Sequence changes in an antibody fragment directed at a bacterial GTP pyrophosphokinase

The starting design was a 232-residue antibody Fv, modelled against a largely helical, acidic patch of bacterial GTP pyrophosphokinase, or (p)ppGpp synthetase II. All structures and binding effects described here were predicted by computation, not measured.

Target sequence: MYLFDSLKEVATQYLPESQIEALRQAYLIARDAHEGQTRSSGEPYIIHPIAVARILAEMRLDYETLMAALLHDVIEDTEVTKEDLDSRFGSTVAELVDGVSKLDKLKFRDRKEAQAENFRKMIMPWPMISA

Starting design: VH: EVQLVESGGGLVQPGGSLRLSCAASGYFLKTLLIHWVRQAPGKGLEWVGMISLNNGRTRFNPNFKDRFTISADTSKNTAYLQMNSLRAEDTAVYYCATDDLIIGILDYWGQGTLVTVSS VL: DIQMTQSPSSLSASVGDRVTITCKSSQSIISSKTGKNRLAWYQQKPGKAPKLLIYWALSLLSGVPSRFSGSGSGTDFTLTISSLQPEDFATYYCQQSYSDPWTFGQGTKVEIK

The predicted pose of the binder on its target:
Amino acid sequence: MYLFDSLKEVATQYLPESQIEALRQAYLIARDAHEGQTRSSGEPYIIHPIAVARILAEMRLDYETLMAALLHDVIEDTEVTKEDLDSRFGSTVAELVDGVSKLDKLKFRDRKEAQAENFRKMIMPWPMISA
Amino acid sequence: EVQLVESGGGLVQPGGSLRLSCAASGYFLKTLLIHWVRQAPGKGLEWVGMISLNNGRTRFNPNFKDRFTISADTSKNTAYLQMNSLRAEDTAVYYCATDDLIIGILDYWGQGTLVTVSS
Amino acid sequence: DIQMTQSPSSLSASVGDRVTITCKSSQSIISSKTGKNRLAWYQQKPGKAPKLLIYWALSLLSGVPSRFSGSGSGTDFTLTISSLQPEDFATYYCQQSYSDPWTFGQGTKVEIK
């Protein structure tokens, strides 16, 4: 629960309480999906989805994007399908999780920034720089 | 907290029909996947099926799909079990319960509603 | 359908006894993707809905007393109560979620001797 607090701290600055509650429920599900899993460094695996979501929250992205960041490895790492995610979280979250899973197979020394960038690219409807 | 309240049980004659309701409240994401499980008096538990209150997708125990249907009214946060062509062996307490998604468990349960099929 | 067979169907025990309940599935219920056994144990008291105790065969739900433990893998599973307490007299069910339809064992009733 306290691991979620680092994300909540940023998200409460711009999201209503109902959306913070949705994020917390998504965090609990993601945590359970990674129960007993650790990174090669020995940390609980859930720390990385939280770090990705916090980066996106600093950019003030919507709560569905933050939920998708919390859940982004669930299709890869568990029995959960895109259809199951759609059933539980709706099509927006399911499409985002599925899309990120297909986009980035590259390994970086700091995966959290790469994963946040992939989410950012997926939700930006048009490059503002070209305008 | 999550609360599930079943209703609609009662006495019905063989061949009759009955619709059960499962009204859900509390954490909205936890209440979006609703299962129906029944238990005949003095017997074990039997999974009937499930529905997403989010998109209407169902999964069903094949033993029931010719006589029972599962539906939902998302505006009321309510799942329904429509039971047709009822038989004496359908006498049971009918529970609804929430799915945790990841683990494959039923984590929150209602108190059940009794259906008695008898002439 | 995956059949879940529990034994014994009932037992009588005294407070402080060690109780062992077995559950056998008609096929392996290990997920090839996660390596987890898709097996849960529930406790049910008369007139009440079932209550989850153990998931993935081995994992104790938070808030469940440590006298409860699960063991086994594949097709053969065991629920153990190390020192039976008065509140443990109930019926216990195993359940698989490996494939639809989800199925339960027929139950084991633990009665006071």
């Amino acid at each position: 629960m306290y691991l979620f607090d680092s994300l909540k701290e940023v998200a409460t600055q711009y999201l209503p309480e109902s959306q913070i509650e949705a994020l917390r429920q998504a965090y609990l599900i993601a945590r359970d999906a990674h129960e007993g899993q650790t990174r090669s460094s020995g940390e609980p695996y859930i720390i990385h989805p939280i770090a990705v979501a916090r980066i996106l929250a600093e950019m003030r992205l919507d709560y569905e994007t933050l939920m998708a960041a919390l859940l982004h490895d669930v299709i890869e790492d568990t029995e959960v399908t895109k259809e199951d995610l759609d059933s539980r979280f709706g099509s927006t979250v399911a499409e985002l999780v599925d899309g990120v899973s297909k986009l980035d197979k590259l390994k970086f020394r700091d995966r959290k920034e790469a994963q946040a960038e992939n989410f950012r690219k997926m939700i930006m409807p048009w490059p503002m720089i070209s305008a | 907290e999550v609360q599930l309240v079943e209703s609609g049980g009662g006495l019905v004659q063989p061949g009759g029909s009955l619709r059960l309701s499962c009204a859900a409240s509390g954490y909205f994401l936890k209440t979006l996947l609703i299962h129906w499980v029944r238990q005949a008096p003095g017997k074990g538990l039997e999974w009937v099926g499930m529905i997403s209150l989010n998109n209407g997708r169902t999964r069903f125990n094949p033993n029931f799909k010719d006589r029972f249907t599962i539906s939902a009214d998302t505006s009321k946060n309510t799942a329904y079990l429509q039971m047709n062509s009822l038989r004496a062996e359908d006498t049971a307490v009918y529970y609804c319960a929430t799915d945790d998604l990841i683990i494959g468990i039923l984590d929150y349960w209602g108190q059940g509603t009794l259906v008695t099929v008898s002439s | 359908d995956i059949q879940m067979t529990q034994s014994p169907s009932s037992l009588s025990a005294s407070v402080g006894d060690r109780v062992t309940i077995t559950c056998k599935s008609s096929q392996s219920i290990i997920s090839s993707k996660t390596g987890k056994n898709r097996l849960a144990w529930y406790q049910q008291k008369p007139g009440k809905a079932p209550k989850l105790l153990i998931y993935w065969a081995l994992s104790l739900l938070s808030g469940v007393p440590s006298r409860f433990s699960g063991s086994g893998s594949g097709t053969d599973f065991t629920l153990t109560i190390s020192s039976l307490q008065p509140e443990d007299f109930a019926t216990y069910y195993c359940q698989q979620s490996y494939s639809d339809p989800w199925t339960f064992g027929q139950g084991t009733k633990v009665e006071i001797k």

Numbering is sequential along each chain, and residues not marked heavy-chain or light-chain belong to the target. Heavy-chain CDR-H3 lay across the middle of the site, against I29, D32, A33 and V80. CDR-H1 reached Q25 and R88, while CDR-H2 met D84, D86 and S87. Light-chain CDR-L1 gathered around the loop residues T78 and E79, and light-chain Y55 and W56 touched target E35.

Trial 1 combined heavy-chain I102Y with light-chain R38N, after which the binder was predicted to bind far more loosely. The isoleucine had rested against I29 and A33, and the arginine had formed a salt bridge with E79. The variant could not be placed reliably, so crowding by the tyrosine and loss of the charge pair remain only plausible causes.

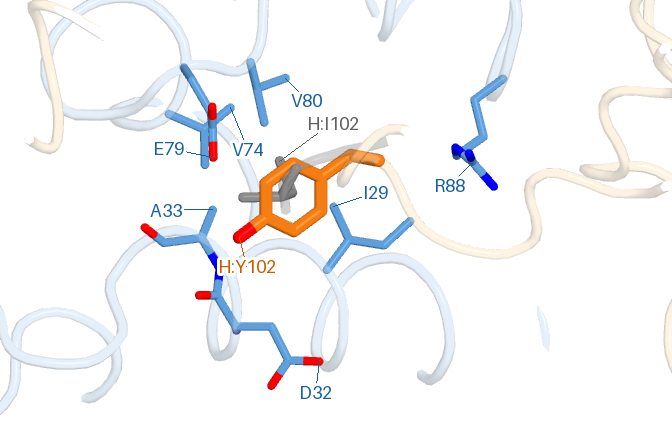
Heavy-chain I102Y, with the old side chain in gray, the new in orange, and target residues including I29 and A33 in blue. The close-ups each come from a single predicted structure, whose polar contacts are dashed; only those that persist from model to model count as bonds in the text.

In trial 2, the predicted effect of heavy-chain L33S and I102D on binding, judged against the running best, was a large reduction. The leucine had contacted S87 and R88, and the isoleucine I29 and A33. No dependable pose emerged, but both replacements removed nonpolar surface, and the aspartate may also have been repelled by nearby D32.

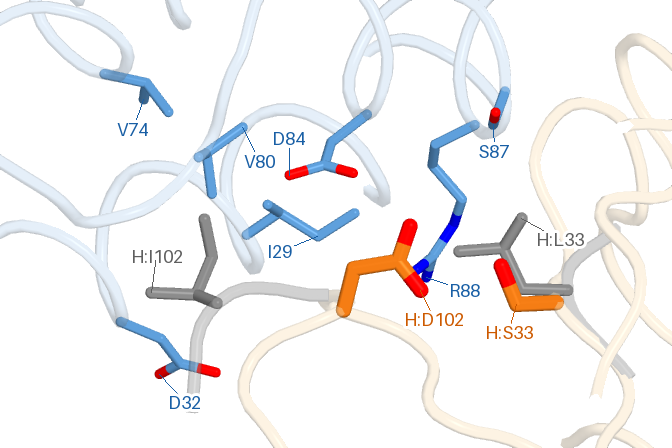
Heavy-chain I102D and L33S laid onto the earlier pose, with target I29, D32, S87 and R88.

The heavy-chain F28Y, N54R and I103R variant of trial 3 was predicted to bind more strongly. Where the phenylalanine had grazed Q25, the tyrosine lay against E21, A22 and Q25. Heavy-chain R54 exchanged a hydrogen bond to the backbone of D86 for packing against S87, F89 and G90. Heavy-chain R103 kept the contact with D32 and added salt bridges to D32 and E35, a natural match for that acidic edge. These gains apparently outweighed the loss of CDR-H1 backbone hydrogen bonds to Q25, although no replacement could be credited alone. All three were carried forward.

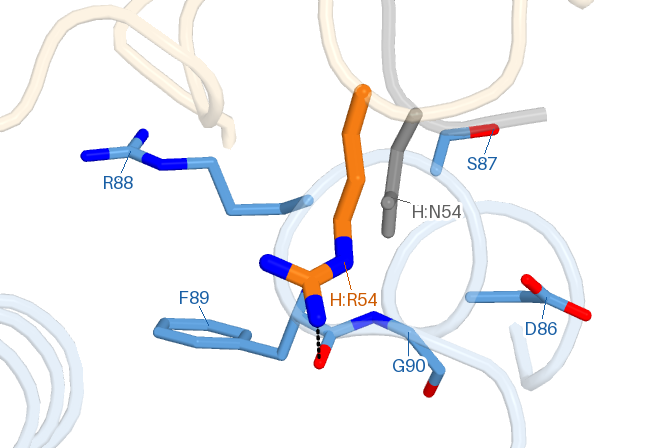
Heavy-chain N54R beside target D86, S87, F89 and G90.

With heavy-chain Y28N and light-chain R38H and W56Y in trial 4, the modelled hold on the target was much weaker. The small asparagine only brushed Q25, giving up the tyrosine's broad contact. The histidine, usually uncharged, still touched E79 but made no salt bridge, and light-chain Y56 lost the tryptophan's contact with E35. Heavy-chain R103 also lost its bridge to E35, so the damage may have been distributed.

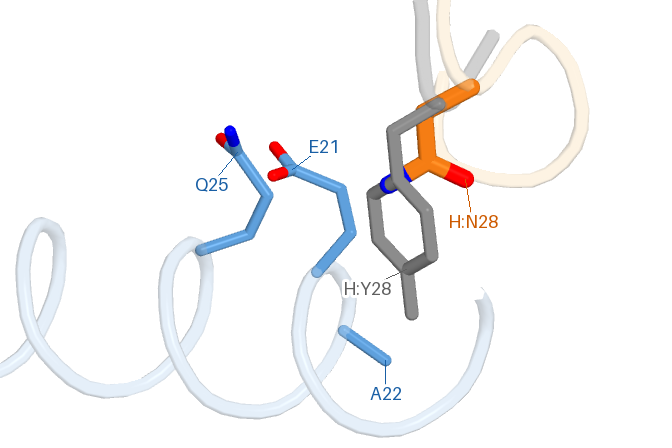
Heavy-chain Y28N with target E21, A22 and Q25.

After heavy-chain Y27R, Y28D and N55Y in trial 5, the binder was expected to bind more loosely. The arginine turned packing against E21 into a salt bridge, and the new tyrosine left S87 for R88, F89 and G90, hydrogen-bonding to the F89 backbone. The aspartate bonded to Q25 but put a negative charge near E21 where a ring had packed. That repulsion may have offset the gains, as may changes in CDR-H2, where heavy-chain R54 lost packing and heavy-chain R57 switched from D84 to D86.

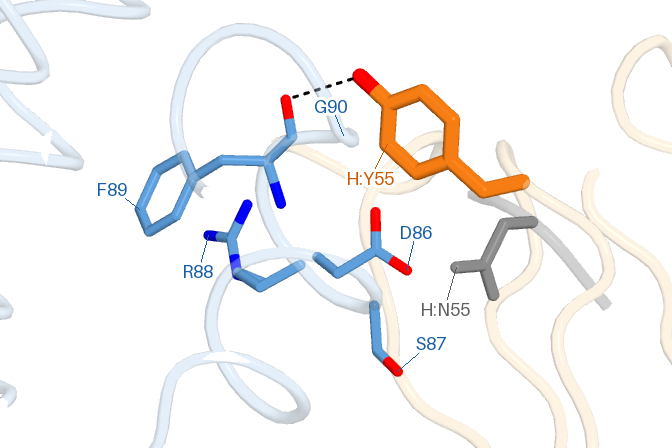
Heavy-chain N55Y with target S87, R88, F89 and G90.

In trial 6, the computed effect of heavy-chain N55L and D99W was a large reduction in binding. The asparagine had touched S87, whereas the aspartate had no lasting target contact in the running best. A bulky tryptophan might have distorted CDR-H3, but without a trustworthy pose the contacts could not explain the result.

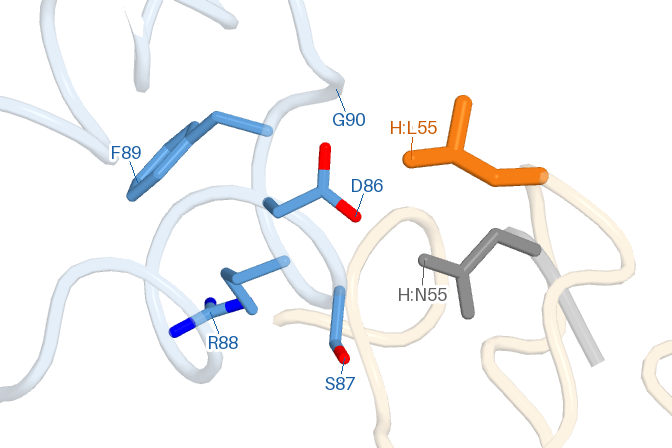
Heavy-chain N55L near target D86, S87 and R88.

The heavy-chain Y27P and S52A variant of trial 7 was predicted to bind about as strongly as the running best, and was not kept. Proline preserved the contact with E21, and alanine stayed against S87 without the serine's hydrogen bond to its backbone. Neither the ring nor that hydroxyl appeared essential.

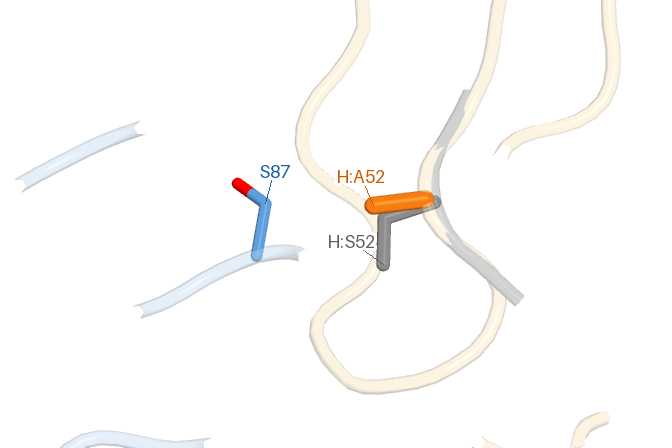
Heavy-chain S52A beside target S87.

With heavy-chain D99G and L101M and light-chain K33F in trial 8, the predicted hold was much weaker. The aspartate had lacked a steady target partner, but the leucine had spanned I29, V80, D84 and R88, and the lysine had hydrogen-bonded to the backbone of I75 and T78. Phenylalanine's side chain cannot make such bonds, and glycine and methionine may have loosened CDR-H3. The pose was too uncertain to separate these possibilities.

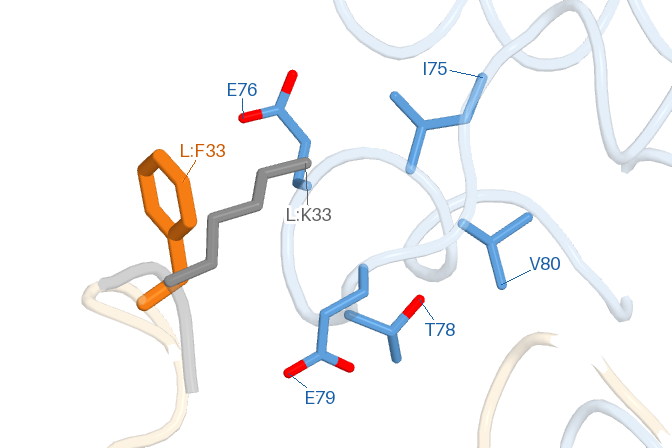
Light-chain K33F laid onto the earlier pose, with target I75, T78 and E79.

After light-chain S31G and T34S in trial 9, the binder was predicted to bind more tightly. Both original residues had touched and hydrogen-bonded to E79. The glycine nearly lost contact, but the new serine bonded to E79 through both side chain and backbone, and the backbones of light-chain S32 and K33 joined in, although the lysine lost its bond to T78. Smaller side chains may have let the loop turn its amide groups toward the carboxylate. Both replacements entered the running best.

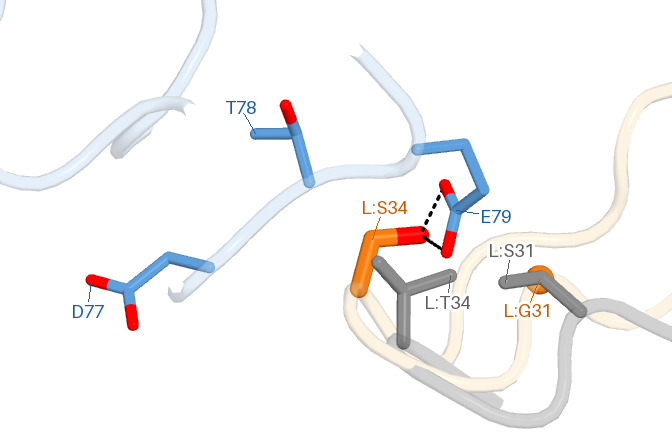
Light-chain S31G and T34S with target D77, T78 and E79.

In trial 10, the expected effect of light-chain I29V and S32P on binding was roughly neutral, and neither was retained. Valine, like the isoleucine before it, made no persistent target contact. Proline, having no amide hydrogen, gave up the backbone bond to E79 but packed against that residue, perhaps an even exchange.

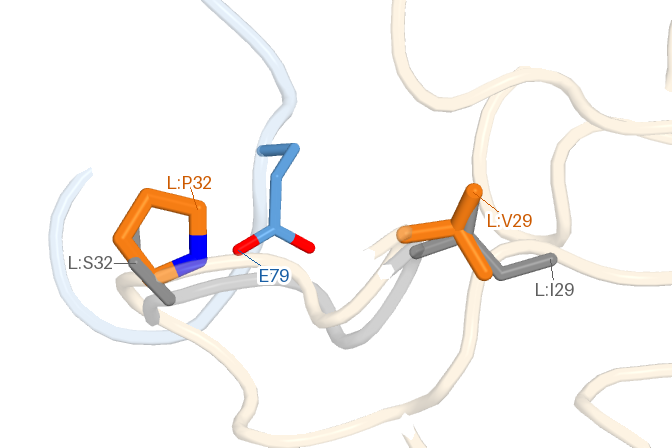
Light-chain I29V and S32P with target E79.

The heavy-chain L29V, S52T and R57L variant of trial 11 was computed to bind far less strongly. The valine lost the backbone hydrogen bond to R88, and the threonine touched S87 without bonding to it. The new leucine kept the contact with E83 but could reproduce neither the arginine's salt bridge to D84 nor its hydrogen bond to S87. Since the serine's bond had seemed dispensable in trial 7, the other losses, or threonine's added bulk, were likelier causes.

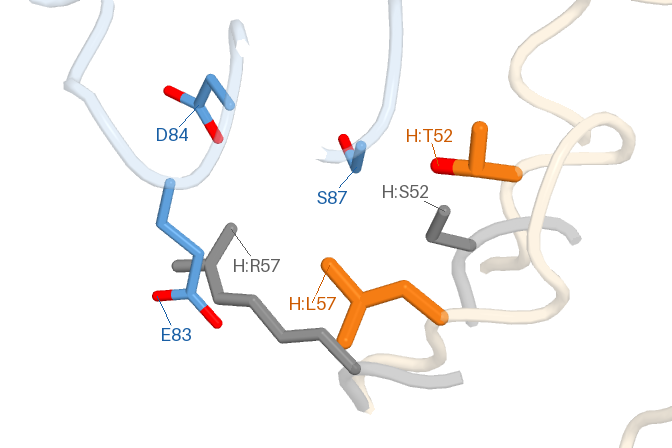
Heavy-chain R57L and S52T with target E83, D84 and S87.

With heavy-chain L33S and light-chain S32P and S59N in trial 12, the modelled hold was essentially unchanged. The serine surrendered most of the leucine's contact with S87 and R88, while heavy-chain D99 gained a salt bridge to R88. The proline again traded its bond to E79 for packing, and the longer asparagine hydrogen-bonded to E35, previously almost out of reach. Gains and losses may have cancelled, and the running best stood.

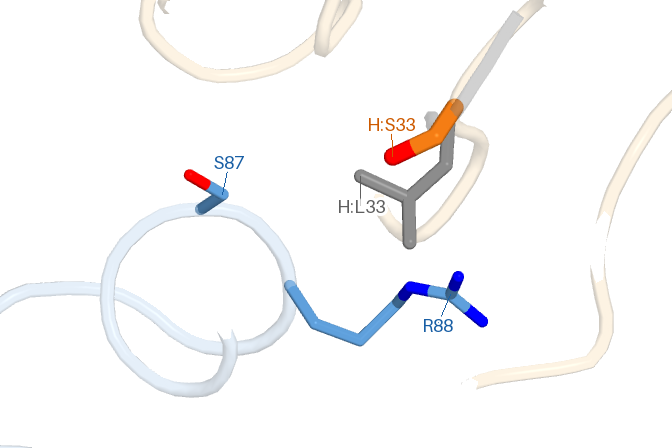
Heavy-chain L33S with target S87 and R88.

After heavy-chain T31S and light-chain S32P and S59N in trial 13, the binder was expected to bind much as before. The light-chain contacts changed as in trial 12. Unlike the threonine, heavy-chain S31 rested against R88 and hydrogen-bonded to its backbone. These added contacts brought no clear benefit, and the variant was set aside.

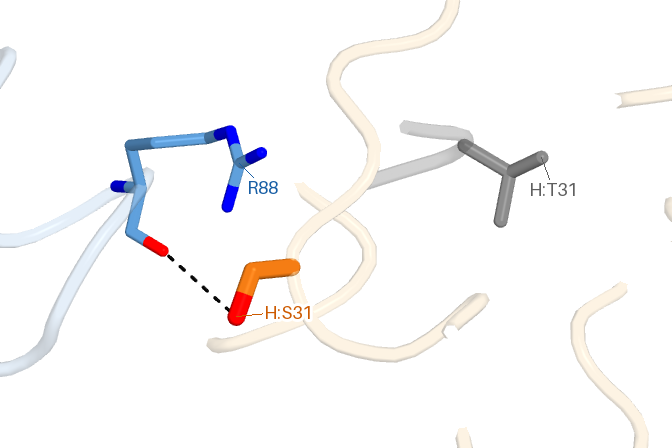
Heavy-chain T31S near target R88, with the old binder laid onto the new pose.

In trial 14, the predicted effect of heavy-chain L33S and light-chain S32P was about neutral, leaving the running best in place. The proline again lay against E79, and the serine scarcely reached R88, which paired with heavy-chain D99. Comparison with trial 12 suggested that light-chain S59N had added little. Tolerance of heavy-chain L33S also pointed to heavy-chain I102D as the main liability in trial 2, though the background differed.

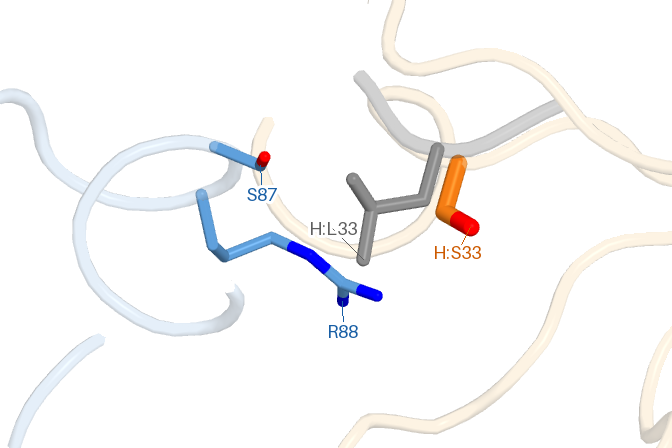
Heavy-chain L33S beside target S87 and R88.

The trial 15 variant, carrying heavy-chain I102V and light-chain S32A and S34P, was predicted to bind far less strongly. The shorter valine touched D32 and A33 but no longer I29. Alanine preserved the backbone bond to E79, whereas the proline lost the serine's side-chain and backbone bonds to it and rested against T78. Reduced nonpolar packing, a rearranged grip on E79, or both could have been responsible.

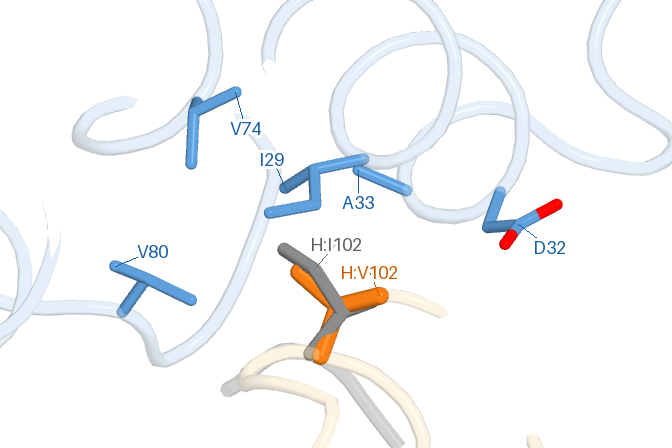
Heavy-chain I102V with target I29, D32 and A33.

With heavy-chain T31S and T58I in trial 16, the computed hold was about the same, and neither replacement was adopted. The serine gained packing and hydrogen bonds with R88 as heavy-chain L33 lost contact with it, suggesting that one interaction displaced another. Heavy-chain position 58 made no steady target contact before or after.

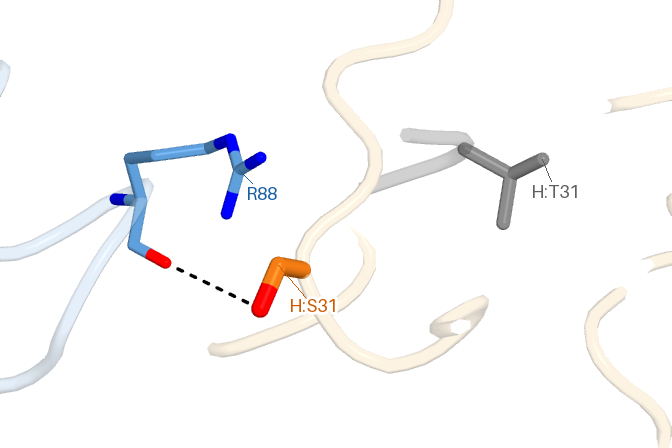
Heavy-chain T31S and target R88, with the old binder superposed on the new pose.

The best design overall carried heavy-chain F28Y, N54R and I103R with light-chain S31G and T34S. It was predicted to bind far better than the start, and its interface was modelled with confidence.

Final design: VH: EVQLVESGGGLVQPGGSLRLSCAASGYYLKTLLIHWVRQAPGKGLEWVGMISLRNGRTRFNPNFKDRFTISADTSKNTAYLQMNSLRAEDTAVYYCATDDLIRGILDYWGQGTLVTVSS VL: DIQMTQSPSSLSASVGDRVTITCKSSQSIIGSKSGKNRLAWYQQKPGKAPKLLIYWALSLLSGVPSRFSGSGSGTDFTLTISSLQPEDFATYYCQQSYSDPWTFGQGTKVEIK

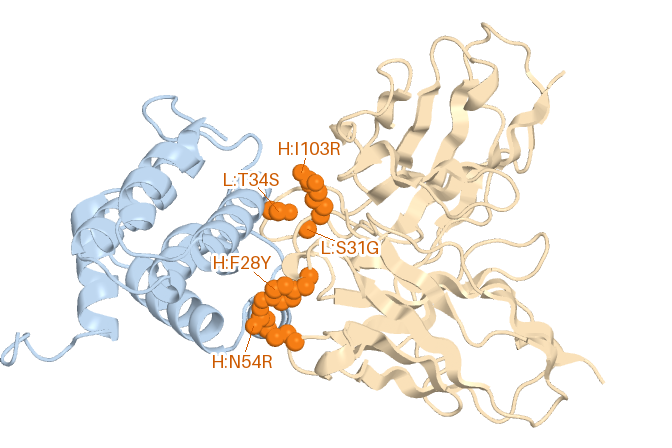
The final complex, with the target in pale blue, the binder in pale orange and side chains differing from the start as orange spheres.

The predictions favored a nonpolar centre surrounded by partners for the target's acids. At the centre, heavy-chain L101 and I102 supplied aliphatic side chains for target I29, A33 and V80. Around them, arginines at heavy-chain 57, heavy-chain 103 and light-chain 38 paired with D84, D32 and E79, respectively, while heavy-chain R54 lay along S87, F89 and G90. Target E79 was best served by small residues at light-chain 31 and 34, with backbone amides free to bond. Light-chain K33 offered a donor to the I75 backbone, and light-chain W56 a broad ring against E35.

The predictions disfavored variants that removed those salt bridges, put tyrosine, aspartate or valine at heavy-chain 102, replaced the ring at heavy-chain 28 with a small polar or acidic group, or placed proline at light-chain 34. Because replacements came in groups, each preference remains an inference. Extra hydrogen bonds from heavy-chain 31 or light-chain 59 brought no clear predicted gain.